The target is a YlbG family protein from Fructilactobacillus.

Target sequence: MEKRTELLVSLFSIKQAKTLQRFGDVRYVSRRMRYAILYVQQADVNKIMRELNQLRMVKKVDLVPTKTLAFQFEDLNQTVEGAG

Starting minibinder: SLFMIVFVQLRRLIKAKPTEANRKKLKKVFKKAKNLSPKEIIKRLKEIFKNDKIVLKAINFFAKVAKKEGISDSEVKDALIDILANATGEDDD

Predicted complex (target, then binder):
């Protein structure tokens, strides 16, 4: 079973958000909040995050935990992966 | 950012949880949301989900993180409206 990883891609501009489709499955683009949700193969995560960070329209890329908020069980800093 | 991760997780939780009755109440809040403060929207969400301790805890944590990270009222409100739109299907950004 191939595992997919959810990326939260914060954008300076949504005008070119459709170009993100070349990296994976673009599940949602928020104009109001200027972000995209992207699913990628786990094996490709590091490569894709590096490529995304090179795009001018990309402000930040965060890994989204697969479980619902872990604040009940752990310090929230431990559930945030990537360069928060 | 921590706020954005917490926001996205709350957004999904609220979409997955509503009963039919709660969905009607969410639609009413969504229609009024532009005229409400973030605090007022949060209060109404807590009332809607008063019997769901998981959602209440997530709402409280969202509010706590927003305060800790200094998220503006305008950005908090935009996030809450995005949550309401997603849960009701009324306005897809």
């Amino acid at each position: 079973m191939e595992k997919r990883t959810e990326l939260l891609v914060s954008l300076f501009s949504i005008k070119q958000a459709k170009t993100l489709q070349r990296f994976g499955d673009v599940r949602y683009v928020s104009r109001r909040m200027r972000y995209a949700i992207l699913y990628v193969q786990q094996a490709d995560v590091n490569k894709i995050m590096r490529e995304l960070n090179q795009l001018r329209m990309v402000k930040k890329v965060d890994l989204v935990p697969t479980k619902t908020l872990a604040f009940q069980f752990e310090d929230l800093n431990q559930t945030v992966e990537g360069a928060g | 950012s921590l706020f954005m991760i917490v926001f996205v997780q709350l957004r999904r939780l609220i979409k997955a949880k509503p009963t039919e009755a709660n969905r009607k109440k969410l639609k009413k809040v969504f229609k009024k949301a532009k005229n409400l403060s973030p605090k007022e929207i949060i209060k109404r969400l807590k009332e809607i989900f008063k019997n769901d301790k998981i959602v209440l805890k997530a709402i409280n944590f969202f509010a706590k993180v927003a305060k800790k990270e200094g998220i503006s009222d305008s950005e908090v409100k935009d996030a809450l409206i995005d949550i309401l739109a997603n849960a009701t299907g009324e306005d897809d950004d």

Every structure and binding outcome here comes from computation rather than experimental measurement.

## Mutant 1

Problem: What happens when the binder changes Arg11 to Ile and Arg12 to Asp?

Solution: A weaker binder is expected, so the starting design remains the incumbent. In helix 1, Arg11's hydrogen bond to target Tyr28 disappears, and Arg12's salt bridge with target Glu6 becomes a probably repulsive pairing of acids.

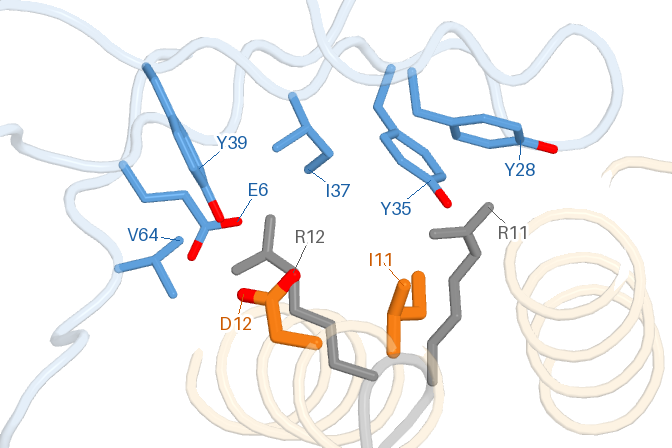
Arg12 to Asp and Arg11 to Ile near target Glu6 and Tyr28, with old side chains gray, new ones orange and target residues blue. Dashes in these pictures mark polar contacts in a single prediction; some don't hold up in repeat predictions, and the text doesn't count them.

## Mutant 2

Problem: How do Phe30 to Tyr, Glu75 to Arg and Ile81 to Lys fare?

Solution: This mutant is expected to be a stronger binder and becomes the incumbent. In helix 5, Arg75 rests against target Met33, which glutamate only grazes, and Lys81 keeps isoleucine's contact with target Arg32. Tyr30 in helix 2 just reaches that arginine. No single mutation can take the credit.

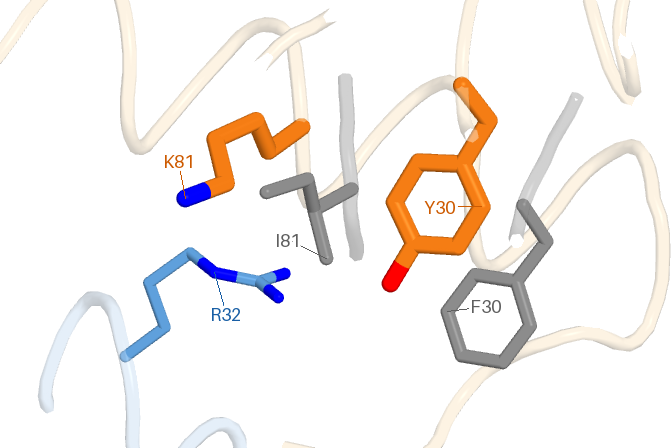
Ile81 to Lys and Phe30 to Tyr beside target Arg32.

## Mutant 3

Problem: What follows from Ile5 to Trp, Phe61 to Tyr and Asp91 to Ile?

Solution: Predicted binding is far weaker than the incumbent's. Trp5 in helix 1 trades target Asp62 and Leu69 for Gln72 and Leu76, while Tyr61 in helix 4 leaves target Leu69 and Ala70. Although Ile91 meets target Tyr28, binder Gln9 loses its hydrogen bond to target Pro65, suggesting that added bulk disturbs the fit.

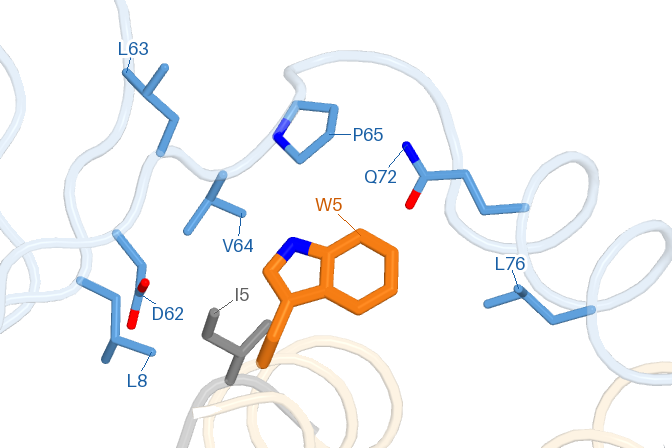
Ile5 to Trp among target Asp62, Pro65, Gln72 and Leu76.

## Mutant 4

Problem: What do Phe7 to Met, Ala58 to Leu and Phe61 to Leu do?

Solution: Expected binding is about the same, and the incumbent stays. Met7 keeps target Tyr35 but loses Met33. In helix 4, Leu58 reaches target Thr68 and Ala70, and Leu61 still covers target Leu69. The packing gains and losses may cancel.

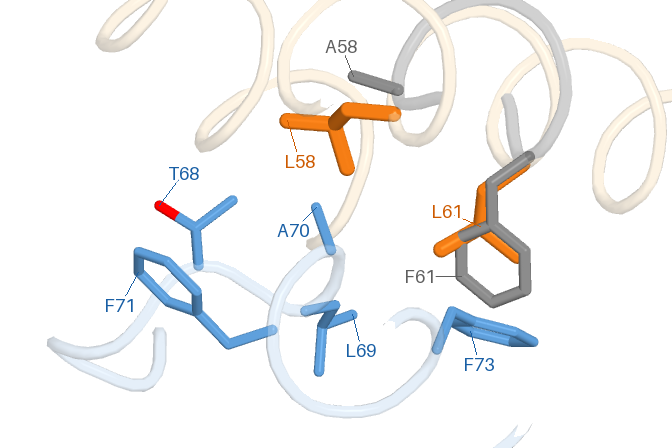
Phe61 to Leu and Ala58 to Leu near target Thr68, Leu69 and Ala70.

## Mutant 5

Problem: What about Ser1 to Tyr with Leu10 to Val?

Solution: The mutant is expected to be a weaker binder. At the binder's tip, Tyr1 brushes target Lys60 and drops serine's faint contact with Asp62. Position 10 has no stable target partner either way, so the contacts explain little.

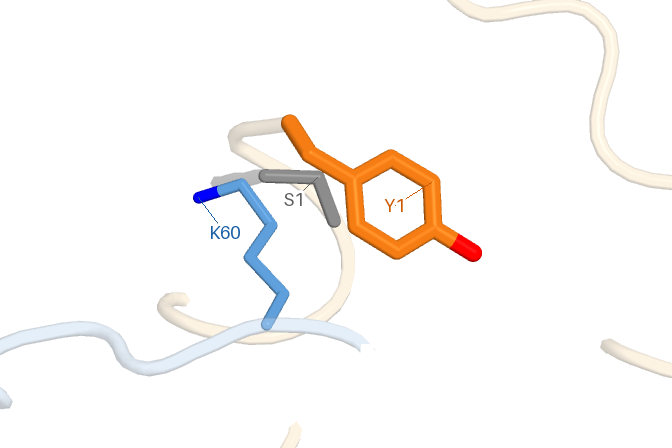
Ser1 to Tyr beside target Lys60.

## Mutant 6

Problem: How does the binder take Ser1 to Asn, Met4 to Phe and Arg11 to Phe?

Solution: A much weaker binder is expected. Asn1 hydrogen-bonds to target Asp62 and Phe11 reaches target Ile37, but binder positions 4 and 8 both lose target Tyr35. The rigid rings may keep helix 1 from seating well.

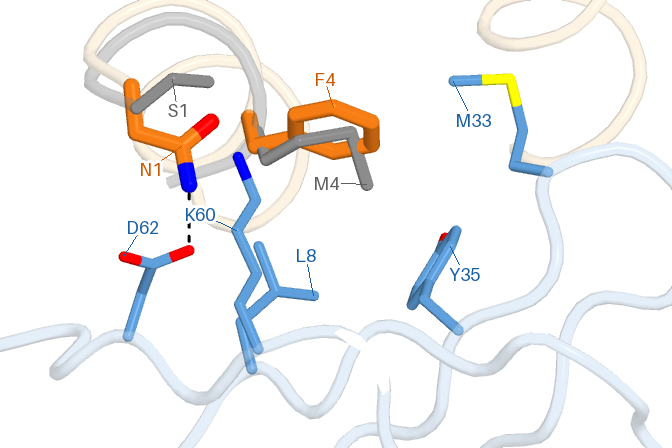
Met4 to Phe and Ser1 to Asn near target Leu8, Tyr35 and Asp62.

## Mutant 7

Problem: Where do Ile5 to Glu, Leu10 to Phe and Ile54 to Thr lead?

Solution: Binding is predicted to weaken. Ile5 lies against target Asp62, Pro65 and Leu69, whereas Glu5 gives up that packing and is probably repelled by Asp62. Neither Phe10 nor Thr54 holds a target contact.

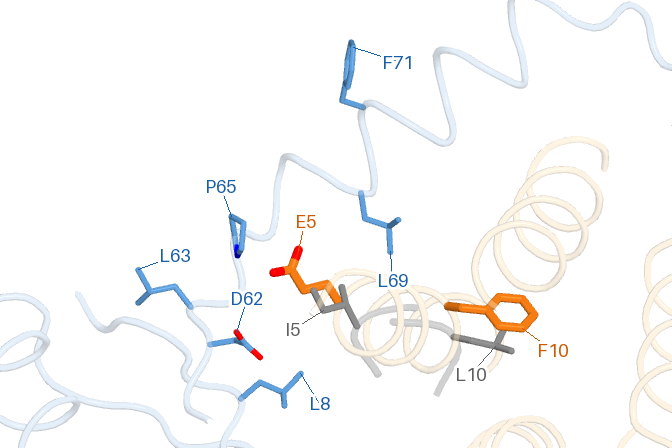
Ile5 to Glu and Leu10 to Phe with target Asp62, Pro65 and Leu69.

## Mutant 8

Problem: What comes of Ile5 to Met, Lys81 to Glu and Asp82 to Trp?

Solution: This is expected to be a far weaker binder. It cannot be placed reliably on the target, so its contacts are unknown. In helix 5, the incumbent's Asp82 hydrogen-bonds to target Tyr28 and Tyr35 and pairs with Arg32, a network tryptophan is unlikely to reproduce.

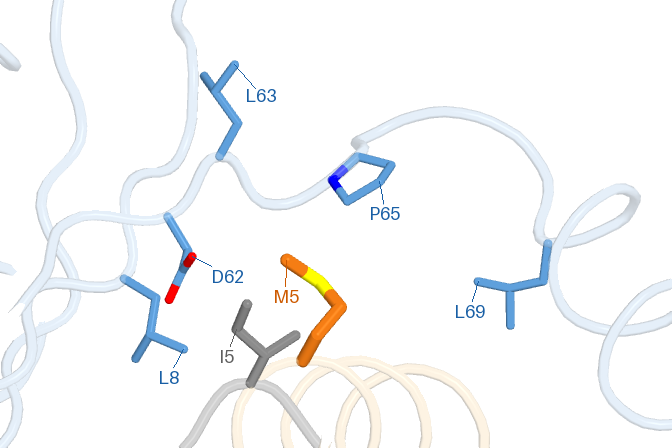
Ile5 to Met with target Asp62, Pro65 and Leu69.

## Mutant 9

Problem: How do Arg12 to Lys, Ala58 to Met and Asp91 to Gly compare?

Solution: A comparable binder is expected, leaving the incumbent in place. Lys12 preserves the salt bridge with target Glu6, suggesting that either positive side chain serves. Met58 gains target Thr68, and Gly91 loses only a glancing contact with target Tyr28.

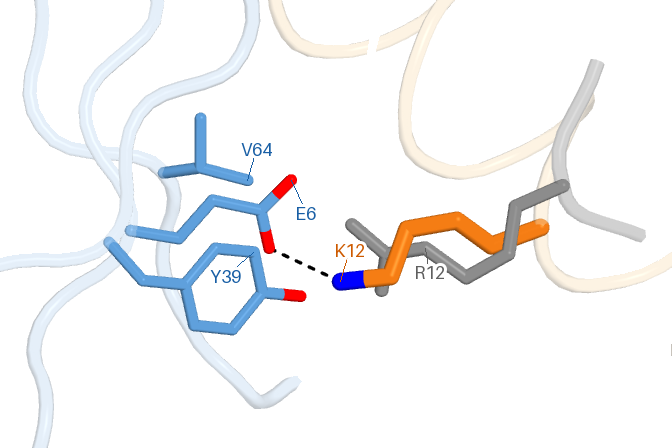
Arg12 to Lys beside target Glu6.

## Mutant 10

Problem: What is the effect of Ala79 to Thr and Asp82 to Val?

Solution: Predicted binding falls sharply. Thr79 retains alanine's contact with target Met33, but Val82 merely leans on target Tyr28. Losing aspartate's hydrogen bonds and salt bridge is the likelier cause.

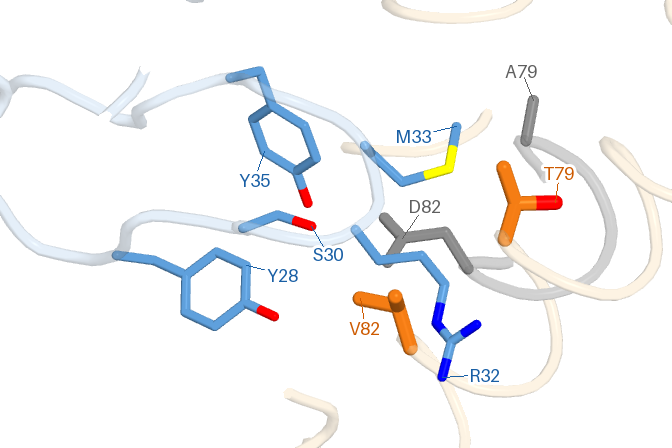
Asp82 to Val and Ala79 to Thr near target Tyr28, Arg32, Met33 and Tyr35.

## Mutant 11

Problem: What about Ile54 to Glu, Glu69 to Lys and Asp92 to Ser?

Solution: A stronger binder is expected, and it takes over as incumbent. Glu54 in helix 4 lies against target Phe71, which isoleucine only skims. Ser92 in the tail grazes target Arg32, while binder position 69 still lacks a target partner. These small changes leave the cause uncertain.

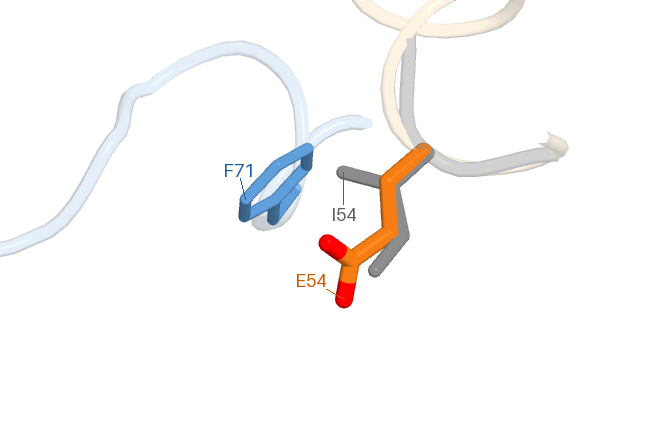
Ile54 to Glu beside target Phe71, with the old binder laid onto the new pose.

## Mutant 12

Problem: What happens with Gln9 to Tyr, Lys69 to Met and Asp82 to Gln?

Solution: The mutant is expected to bind far more weakly. Gln9 in helix 1 hydrogen-bonds to the target backbone at Pro65, Lys67 and Leu69, whereas tyrosine simply rests on Pro65. Neutral Gln82 keeps hydrogen bonds to target Ser30 and Tyr35 but loses Tyr28 and the Arg32 salt bridge. The binder also shifts, and either loss could contribute.

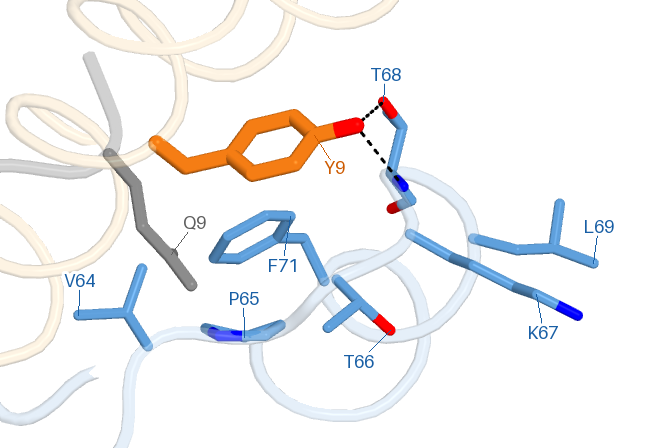
Gln9 to Tyr near target Pro65, Lys67 and Leu69.

## Mutant 13

Problem: How do Gln9 to Lys, Glu54 to Asp and Lys81 to Ile fare?

Solution: They are expected to give a weaker binder. Lys9 loses the bonds to the target backbone, plausibly because it lacks glutamine's amide, which both donates and accepts hydrogen bonds. The shorter Asp54 loses target Phe71, while Ile81 still meets target Arg32.

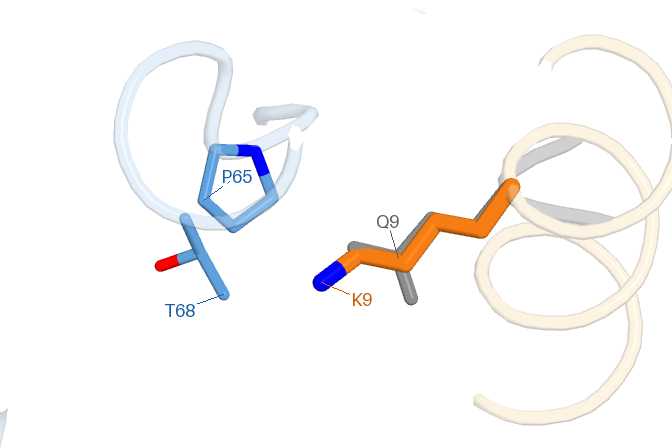
Gln9 to Lys near target Pro65 and Thr68, with the old binder laid onto the new pose.

## Mutant 14

Problem: What follows from Phe7 to Met and Arg11 to Met?

Solution: Predicted binding strengthens, making this the incumbent. Met11 gives up arginine's hydrogen bond to target Tyr28 but nestles against both Tyr28 and Ile37, and Met7 keeps target Tyr35. Binder Arg12 gains hydrogen bonds to the target backbone at Pro65 and Thr66. Flexible, nonpolar side chains may help helix 1 settle on the target's strands.

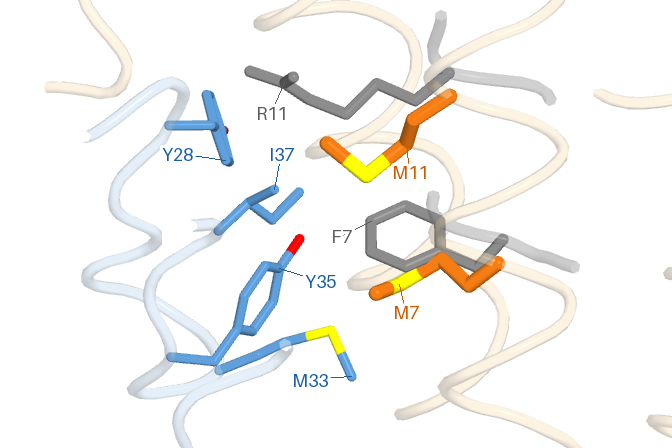
Arg11 to Met and Phe7 to Met near target Tyr28, Tyr35 and Ile37.

## Mutant 15

Problem: What do the reversals Tyr30 to Phe, Arg75 to Glu and Lys81 to Ile do?

Solution: Expected binding is little changed, so the incumbent stays. Phe30 loses a hydrogen bond to target Arg32, and Glu75 and Ile81 loosen their contacts with target Met33 and Arg32, respectively. Binder Asp78 takes over Asp82's salt bridge, perhaps compensating. The trio's earlier benefit may depend on the surrounding sequence.

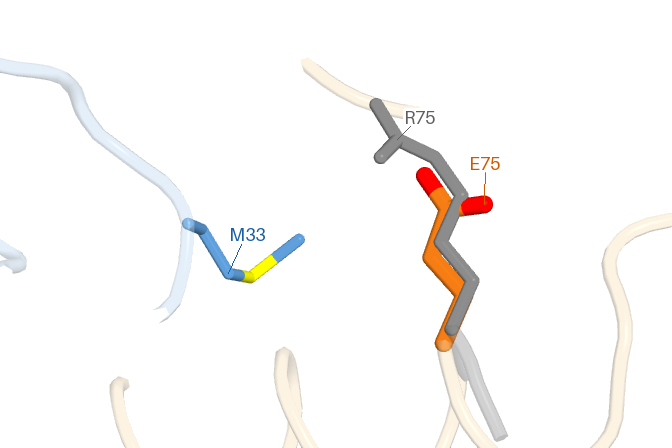
Arg75 to Glu beside target Met33.

## Mutant 16

Problem: Where do Met7 to Val, Asp82 to Ser and Ser92 to Glu lead?

Solution: A far weaker binder is expected. Val7 scarcely reaches target Tyr35, and Ser82 retains only the hydrogen bond to target Ser30. Glu92 bonds to target Tyr28, Ser30 and Arg32, but contacts from the tail apparently cannot offset the losses.

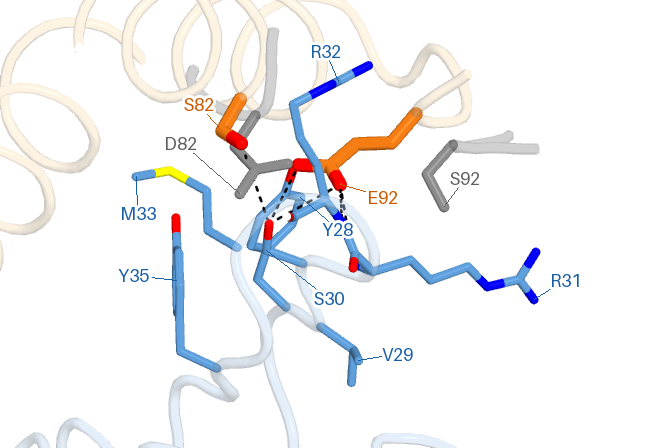
Asp82 to Ser and Ser92 to Glu near target Tyr28, Ser30 and Arg32.

## Mutant 17

Problem: What comes of Val6 to Leu, Met11 to Phe and Arg75 to Val?

Solution: This mutant is expected to be a much weaker binder. Val75 largely loses target Met33, yet Leu6 sits more firmly against target Leu69 and Phe11 adds target Tyr35. The contacts do not explain so large a drop.

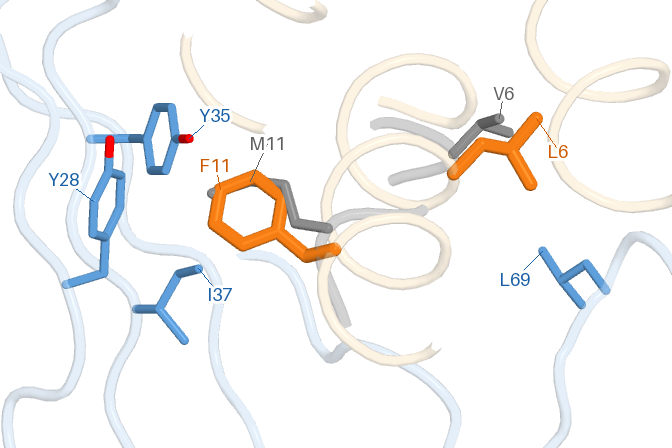
Met11 to Phe and Val6 to Leu near target Tyr28, Tyr35, Ile37 and Leu69.

## The final design

Mutant 14 is the overall best, with a confidently modelled interface, and is expected to be a far stronger binder than the start. It carries Phe7 to Met, Arg11 to Met, Phe30 to Tyr, Ile54 to Glu, Glu69 to Lys, Glu75 to Arg, Ile81 to Lys and Asp92 to Ser.

Final sequence: SLFMIVMVQLMRLIKAKPTEANRKKLKKVYKKAKNLSPKEIIKRLKEIFKNDKEVLKAINFFAKVAKKKGISDSRVKDALKDILANATGEDSD

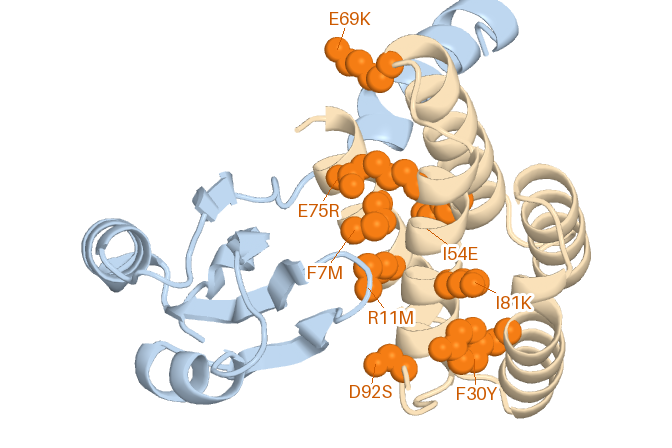
The final complex, with the target pale blue, the binder pale orange and side chains that differ from the start as orange spheres.

## What the target wants

Because the mutations come in groups, each preference is an inference. The predictions favor keeping the binder's polar anchors: Asp82 for target Tyr28, Ser30, Arg32 and Tyr35; Gln9 for the target backbone around Lys67; and a positive residue at 12 for target Glu6.

Around these, they favor nonpolar, nonaromatic side chains on helix 1 (Met4, Ile5, Met7, Val8 and Met11), with Glu54 and a hydrophobic residue at 61 facing the target helix that carries Leu69 and Phe71. They disfavor replacing Asp82 or Gln9, placing acids at binder positions 5 or 12, and introducing aromatic rings at 4, 5 or 11.